# Mutational analysis of an antibody Fv against ribosomal protein uL22

The surface covered by the binder on bacterial large ribosomal subunit protein uL22 comprised a partly hydrophobic helical patch, an adjoining loop and a rim of charged side chains. The binder was an antibody Fv, with each chain numbered sequentially. All structures and outcomes came from computation rather than experiment.

Target sequence: MISKAVSKYVRRTPRKVNHVLRTIRGKNVDYAFMLLKTLKQASKDDVSKTLKSAVSNAFEKGFTDSQRIFISQAYSTEGPILKRFKPRAMGRATRRLKRLSHITIILEEKIV

Starting Fv: VH: QVQLQQSGPELVKPGASVKMSCKASGYFFMFLILGWVKQRTGQGLEWIGEIHFFKDKTYYNEKFKDKATLTADKSSNTAYMQLSSLTSEDSAVYFCARIVTRGGTTLFYWGQGTTVTVSS VL: DIELTQSPASLSASVGETVTITCRASGNINGYLAWYQQKQGKSPQLLVYKASTLADGVPSRFSGSGSGTQYSLKINSLQPEDFGSYYCQHSDSKRPYTFGGGTKLEIK

Folding the sequences together gives this model.
Amino acid sequence: MISKAVSKYVRRTPRKVNHVLRTIRGKNVDYAFMLLKTLKQASKDDVSKTLKSAVSNAFEKGFTDSQRIFISQAYSTEGPILKRFKPRAMGRATRRLKRLSHITIILEEKIV
Amino acid sequence: QVQLQQSGPELVKPGASVKMSCKASGYFFMFLILGWVKQRTGQGLEWIGEIHFFKDKTYYNEKFKDKATLTADKSSNTAYMQLSSLTSEDSAVYFCARIVTRGGTTLFYWGQGTTVTVSS
Amino acid sequence: DIELTQSPASLSASVGETVTITCRASGNINGYLAWYQQKQGKSPQLLVYKASTLADGVPSRFSGSGSGTQYSLKINSLQPEDFGSYYCQHSDSKRPYTFGGGTKLEIK
Repeated sequence: MISKAVSKYVRRTPRKVNHVLRTIRGKNVDYAFMLLKTLKQASKDDVSKTLKSAVSNAFEKGFTDSQRIFISQAYSTEGPILKRFKPRAMGRATRRLKRLSHITIILEEKIV
Repeated sequence: QVQLQQSGPELVKPGASVKMSCKASGYFFMFLILGWVKQRTGQGLEWIGEIHFFKDKTYYNEKFKDKATLTADKSSNTAYMQLSSLTSEDSAVYFCARIVTRGGTTLFYWGQGTTVTVSS
Repeated sequence: DIELTQSPASLSASVGETVTITCRASGNINGYLAWYQQKQGKSPQLLVYKASTLADGVPSRFSGSGSGTQYSLKINSLQPEDFGSYYCQHSDSKRPYTFGGGTKLEIK
């Protein structure tokens, strides 16, 4: 592991985020950014932000050969649940649950 | 494989300016770092400076900060170096290089060079 | 800034000979030294990094060694394609990056 980044409290469900994370897992970071640019899912922006942070952390540690940097782990975990209310007729309201996510991206350097 | 293609040779007059280019190809490079190195005939290698595409940041060797200006076009993965107020001492081959740090070691991967000849 | 002093500045040798080129640093560089080969009219190519690790595709007749302030590049059994100039580089992450003055290896 050369770097790690975590984006907490992402306003996407873990399932939606993991769908995007699967497309970039194991990929080189340059290629992963190219893939993310082509995706239509809204979660791509949150994943792209987390990946940029992980690469920036690698650069600060002196790992700048992006062709040898790959995404070794990419996963989302369940964050807190936000409680929302949907207005209803006759002054009643119902609770809605909005699941948040934590995105974790871990980078490694390929030797060879 | 990253390939660096530098612009062709330049013949220029003293006091003029010259702008040369270095294009990286072979893959998409958001995180590209391109540097420039001077080699006069029969002389060693001098690092001029480098530009980091990711953070849009430029670093210069103090010896060259009033001589060289480094810019880049991220959309084309192309770096530029402009040399100003040219003299015969600026006649040299100028290499562009991809600069990478790998396992704590900083390494240079070189383009073919651009020859600049300053003559009156 | 770390200064690198290469010796010799030039060297004549025959095909089949073994030669050694040295690079002396003005301070301890902890093995962060790279070697480049530049054939006449060409760009430099990486040979060795971290003092002793061969770059991909470099023949085993090349070897690097050294520690602290003293480093060497050894070429066993010279081949015709080995003639050219050799440069050492202080290769840690600190700017400005510096190179040795070079060693020109010529055919005798």

Each trial mutated the baseline, meaning the best design so far, and was compared with it.

## 1. Heavy Tyr27→Ile and Gly103→Met

Heavy Tyr27 in CDR-H1 rested on target Asp30, while the backbone of heavy Gly103 in CDR-H3 hydrogen-bonded to target Glu109. With isoleucine and methionine, predicted affinity was lower. Both new residues only grazed the target, suggesting that the lost contacts mattered, although their effects were not separated.

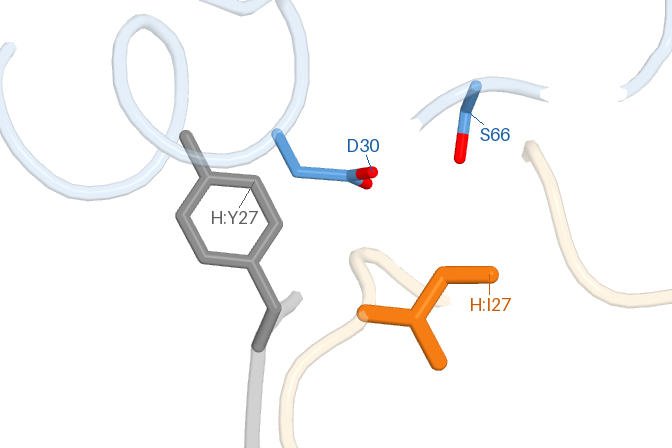
Heavy Tyr27→Ile near target Asp30 and Ser66, with the old binder overlaid on the new pose (old side chain gray, new orange, target blue). Dashes in these pictures mark polar contacts in a single prediction; the text follows the consensus of the predictions, so the two can differ.

## 2. Heavy His52→Asn

Heavy His52 in CDR-H2 had no consistent target contact. Asparagine was predicted to be damaging. The variant could not be placed reliably, leaving the result unexplained.

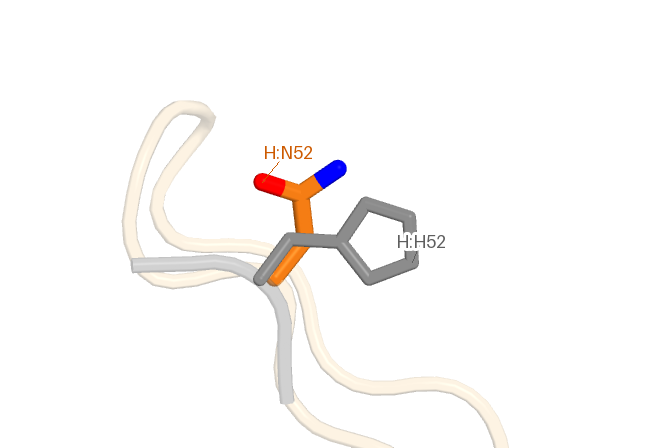
Heavy His52→Asn, with no target residue near enough to draw.

## 3. Heavy Phe28→Asn and Thr101→Ser

Heavy Phe28 touched target Met34; heavy Thr101 touched target Gly62 and formed backbone hydrogen bonds with target Thr64 and Asp65. The pair was predicted to be tolerated, without gain, and was not retained. Heavy Asn28 still touched Met34 and bonded to the target Asp30 backbone. Heavy Ser101 preserved the backbone bonds, which plausibly mattered more than threonine's methyl group.

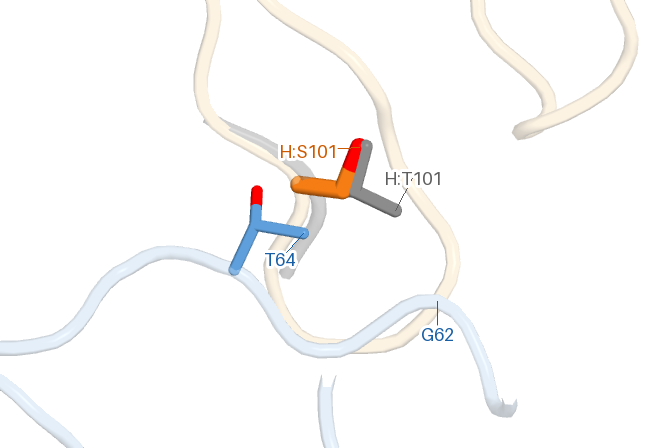
Heavy Thr101→Ser beside target Gly62 and Thr64.

## 4. Heavy Ile99→Asn and Arg102→His

Heavy Ile99 grazed target Thr64, and heavy Arg102 formed a salt bridge with target Asp65 while lying against the like-charged target Arg68. The modelled interaction became weaker. Heavy Asn99 remained peripheral, and heavy His102 hydrogen-bonded to Arg68. Losing the salt bridge may have outweighed any relief from repulsion.

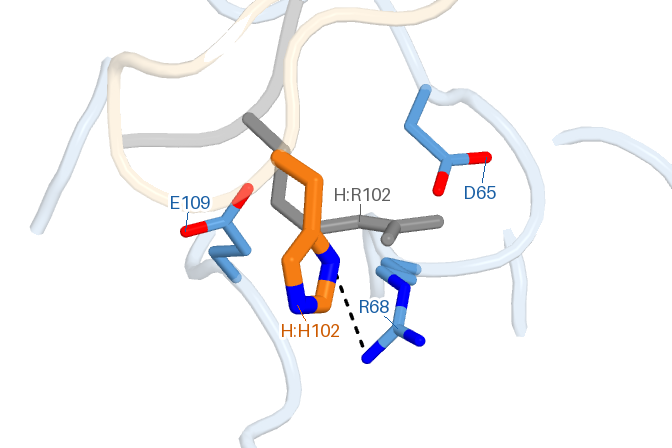
Heavy Arg102→His among target Asp65, Arg68 and Glu109.

## 5. Heavy Phe29→Trp and Arg102→Lys

Heavy Phe29 lay against target Gln67, and heavy Arg102 paired with target Asp65. Enlarging the ring and substituting lysine gave much lower predicted affinity. No dependable binding geometry emerged, so neither mutation could be singled out.

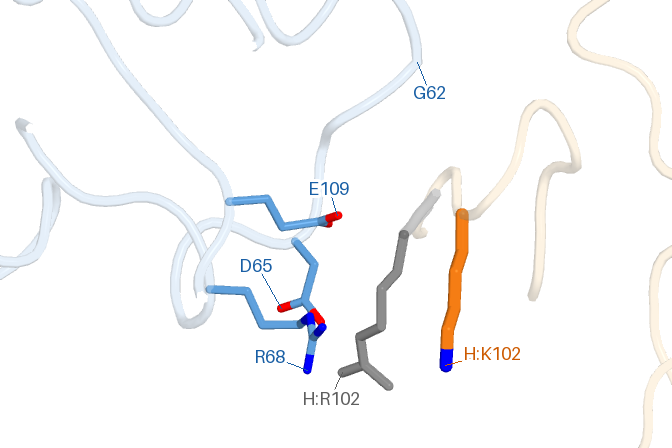
Heavy Arg102→Lys with target Gly62, Asp65, Arg68 and Glu109.

## 6. Heavy Lys55→Leu and Thr101→Gly

Heavy Lys55 hydrogen-bonded to target Ser56 and formed a salt bridge with target Glu60, while heavy Thr101 lay along the target loop. This variant was expected to be a stronger binder and became the baseline.

Heavy Leu55 packed against target Ser56 and Phe59, heavy Lys57 took over the Glu60 bridge, and heavy Gly101 kept the backbone bonds. Added hydrophobic packing may have helped, despite the loss of a bridge from heavy Arg98 to target Asp65, but neither mutation was tested alone.

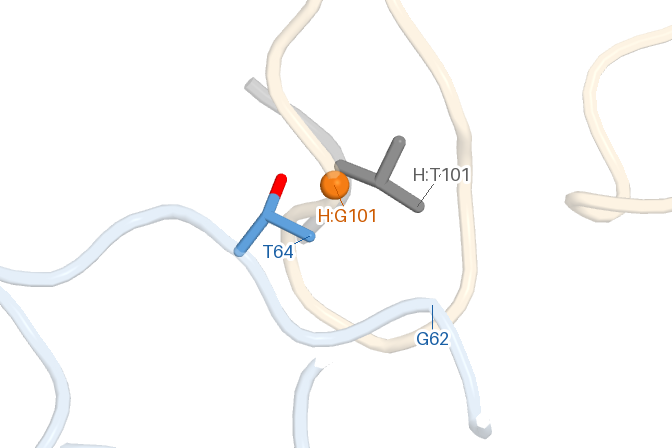
Heavy Thr101→Gly beside target Gly62 and Thr64.

## 7. Heavy Phe28→Tyr and Phe31→Asn

Heavy Phe28 touched target Asp30 and Met34, while heavy Phe31 sat among target Val29, Asp30, Phe33, Val55, Phe59 and Ser66. The mutations were predicted to be severely damaging. Heavy Tyr28 made no lasting contact, and heavy Asn31 kept only Phe59 while bonding to the target Thr64 backbone. A small amide probably filled this largely hydrophobic site poorly, though both mutations may have contributed.

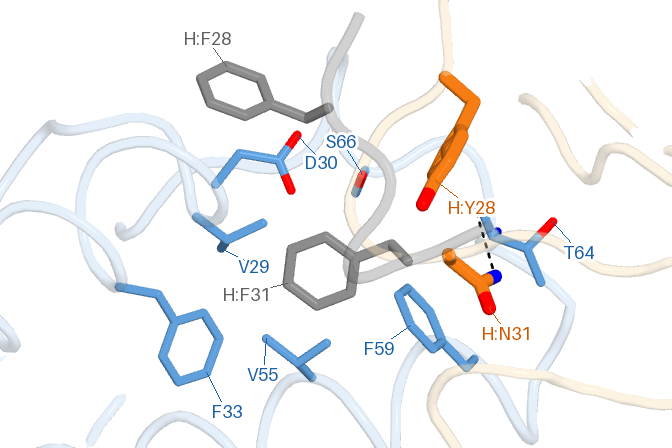
Heavy Phe31→Asn and Phe28→Tyr with target residues including Asp30, Phe33, Phe59 and Thr64.

## 8. Heavy Phe31→Trp

Heavy Phe31, in the same helical site, was next enlarged on its own. The modelled interaction became much weaker. Tryptophan hydrogen-bonded to target Asp30 and Ser66, but heavy Phe28 lost target Met34, and heavy Phe54 lost target Val55 and Ser56. The bulkier ring apparently disturbed neighbouring packing.

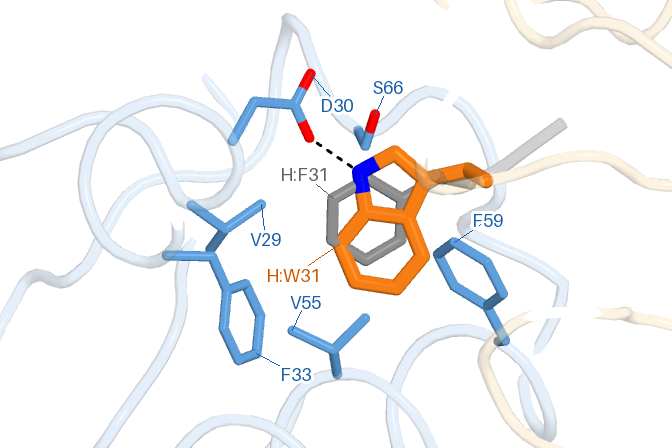
Heavy Phe31→Trp among target Val29, Asp30, Phe33, Val55, Phe59 and Ser66.

## 9. Heavy Val100→Gly

Heavy Val100 rested against target Asp65. Without its side chain, predicted affinity was far lower. Glycine only brushed the loop, and heavy Phe54 lost target Val55, Ser56 and Phe59. Valine may have both supplied packing and restrained CDR-H3.

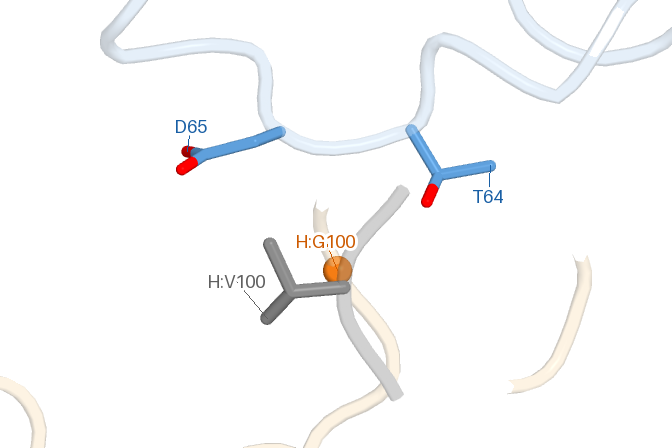
Heavy Val100→Gly beside target Thr64 and Asp65.

## 10. Heavy Tyr27→Phe

In this baseline, heavy Tyr27 leaned on target Gln67. Removing its hydroxyl was predicted to be neutral, and tyrosine stayed. Phenylalanine only skimmed Gln67, suggesting that the hydroxyl contributed little in this setting.

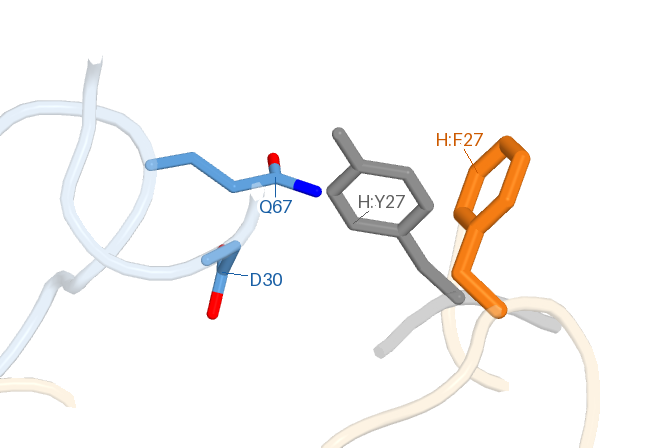
Heavy Tyr27→Phe near target Asp30 and Gln67.

## 11. Heavy Phe54→Asp and Gly101→Asp

Heavy Phe54 covered target Lys52, Val55, Ser56 and Phe59, and heavy Gly101 bonded to the target loop backbone. The double aspartate variant was expected to be a much weaker binder. Its placement was uncertain, so the cost of burying charge remained only a possible explanation.

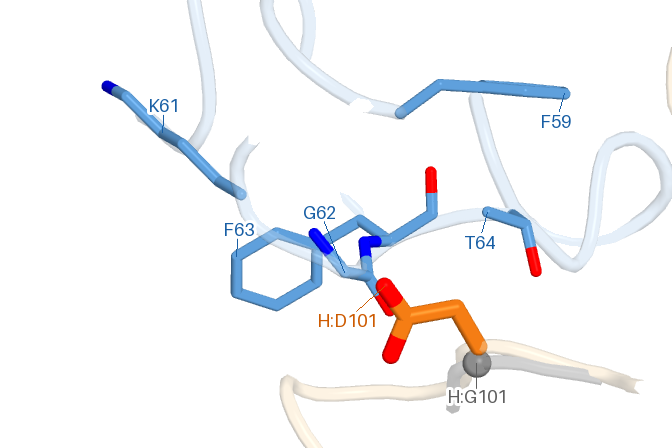
Heavy Gly101→Asp overlaid on the earlier pose, near target Phe59 and Lys61 through Thr64.

## 12. Heavy Phe53→Gln

Heavy Phe53 had no persistent contact with the target. Glutamine was predicted to be advantageous and entered the baseline. It also lacked a steady partner, so direct contacts did not explain the gain. Elsewhere, heavy Tyr27 gained hydrogen bonds to target Asp30 and Ser66, while heavy Met30 and Phe31 lost some packing, suggesting an indirect adjustment of the interface.

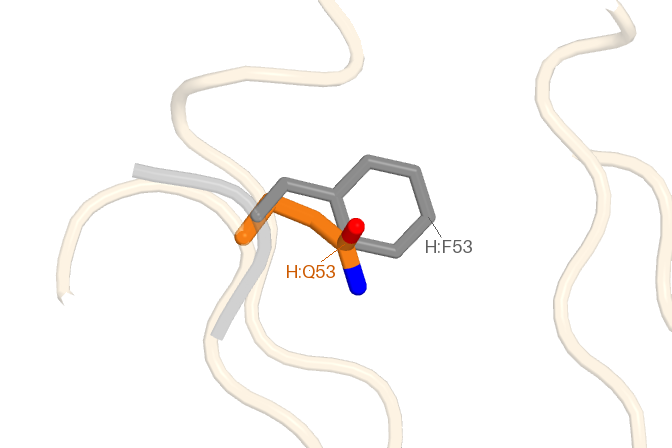
Heavy Phe53→Gln, with no target residue near enough to draw.

## 13. Heavy Phe54→Leu and Tyr59→Phe

Heavy Phe54 now reached target Phe33 as well as its earlier partners, and heavy Tyr59 grazed target Glu60. Predicted affinity was lower after the two mutations. Heavy Leu54 kept its other partners but lost target Phe33, while heavy Phe59 made no steady contact. Leucine's shorter reach was a plausible contributor.

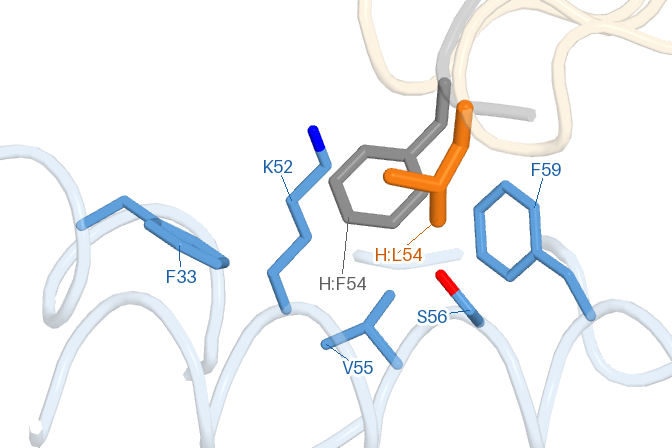
Heavy Phe54→Leu against target Phe33, Lys52, Val55, Ser56 and Phe59.

## 14. Heavy Arg102→Asp and light Ser93→Gly

Heavy Arg102 bridged to target Asp65, and light Ser93 in CDR-L3 brushed target Gly62. The modelled interaction became far weaker. Heavy Asp102 and Gly103 bonded to the Gly62 backbone, the links from these positions to target Asp65 and Glu109 disappeared, and light Gly93 had no stable contact. Charge reversal near two acidic residues probably displaced CDR-H3, although the light mutation could have contributed.

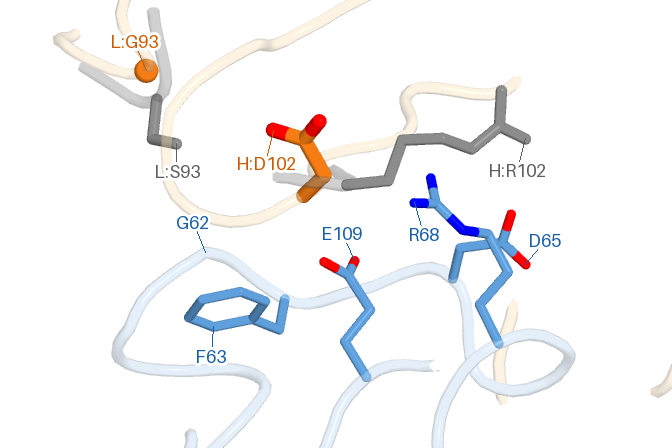
Heavy Arg102→Asp and light Ser93→Gly with target Gly62, Phe63, Asp65, Arg68 and Glu109.

## 15. Heavy Phe54→Ile

Heavy Phe54, spanning target Phe33 and the helix around target Val55, was replaced alone. Isoleucine was predicted to be highly damaging. It lost target Phe33 and Ser56, suggesting that a branched aliphatic side chain could not substitute for the broad ring, even though heavy Met30 and Phe31 regained packing.

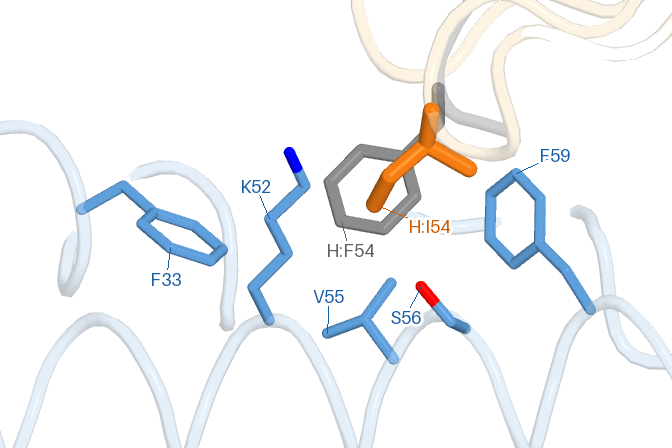
Heavy Phe54→Ile against target Phe33, Lys52, Val55, Ser56 and Phe59.

## 16. Heavy Val100→Arg

Heavy Val100, resting on target Asp65, was exchanged for a positively charged residue. Predicted affinity was much lower. Arginine formed a salt bridge with Asp65 but approached target Arg68, and heavy Tyr27, Phe54 and Leu55 lost contacts. Repulsion and bulk probably outweighed the new bridge.

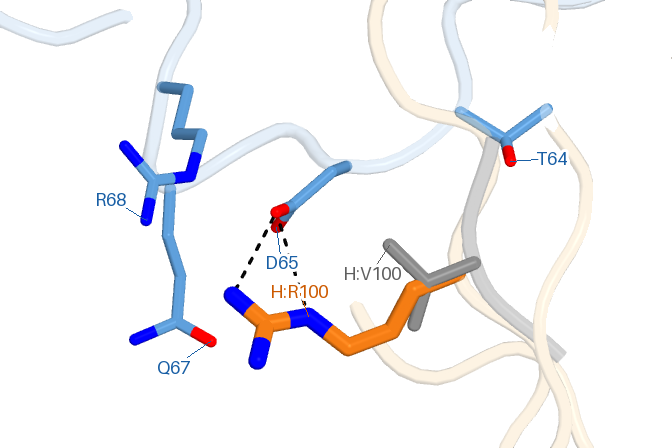
Heavy Val100→Arg with target Thr64, Asp65, Gln67 and Arg68.

## 17. Heavy Ile33→Val and His52→Asn

Heavy Ile33 touched target Thr64, while heavy His52 still lacked a steady partner. The modelled interaction became stronger, and both mutations were kept. Heavy Val33 preserved the Thr64 contact, and heavy Asn52 lightly touched target Phe59 and Thr64. Asparagine alone had been predicted to be damaging in trial 2, so the gain may have depended on valine or the intervening mutations. The contacts did not settle this.

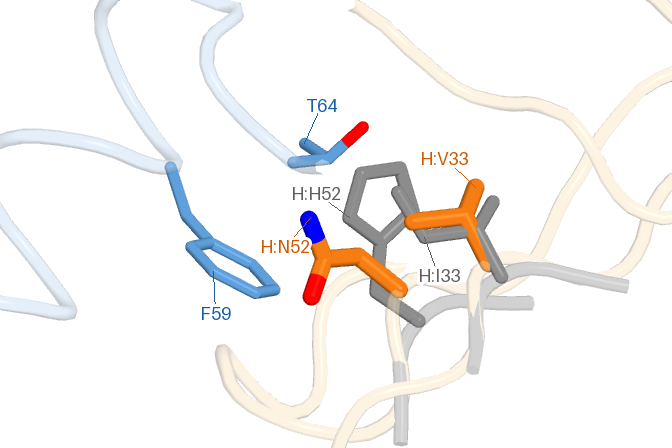
Heavy Ile33→Val and His52→Asn near target Phe59 and Thr64.

## The resulting design and the target's preferences

The best design came from trial 17 and carried heavy Ile33→Val, His52→Asn, Phe53→Gln, Lys55→Leu and Thr101→Gly. Its interface was confidently modelled, and its predicted affinity was far higher than that of the starting Fv.

Final Fv: VH: QVQLQQSGPELVKPGASVKMSCKASGYFFMFLVLGWVKQRTGQGLEWIGEINQFLDKTYYNEKFKDKATLTADKSSNTAYMQLSSLTSEDSAVYFCARIVGRGGTTLFYWGQGTTVTVSS VL: DIELTQSPASLSASVGETVTITCRASGNINGYLAWYQQKQGKSPQLLVYKASTLADGVPSRFSGSGSGTQYSLKINSLQPEDFGSYYCQHSDSKRPYTFGGGTKLEIK

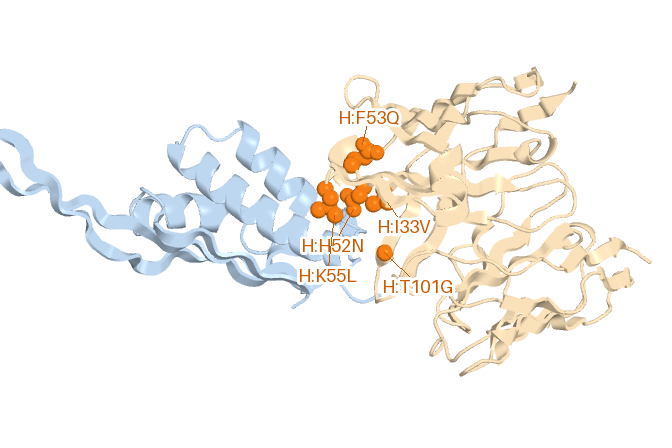
The final complex, with the target pale blue, the binder pale orange and the mutated side chains as orange spheres.

On the target helices, the predictions favored phenylalanine at heavy 31 and 54, flanked by heavy Leu55, with heavy Lys57 pairing with target Glu60. Heavy 27 accepted either tyrosine or phenylalanine when tested, and heavy 28 tolerated asparagine within a paired change. Along the target loop, they favored compact valine at heavy 100, a small residue preserving the backbone hydrogen bonds at heavy 101, and arginine at heavy 102 facing target Asp65. Glutamine was preferred to phenylalanine at heavy 53, outside direct contact.

The predictions argued against enlarging heavy Phe31, removing the ring of heavy Phe54, or placing glycine or arginine at heavy 100. Replacing heavy Arg102 was also disfavored, though it was only tested alongside other mutations. New hydrogen bonds and salt bridges did not by themselves ensure higher predicted affinity, particularly when heavy Phe54 lost packing against the target helix.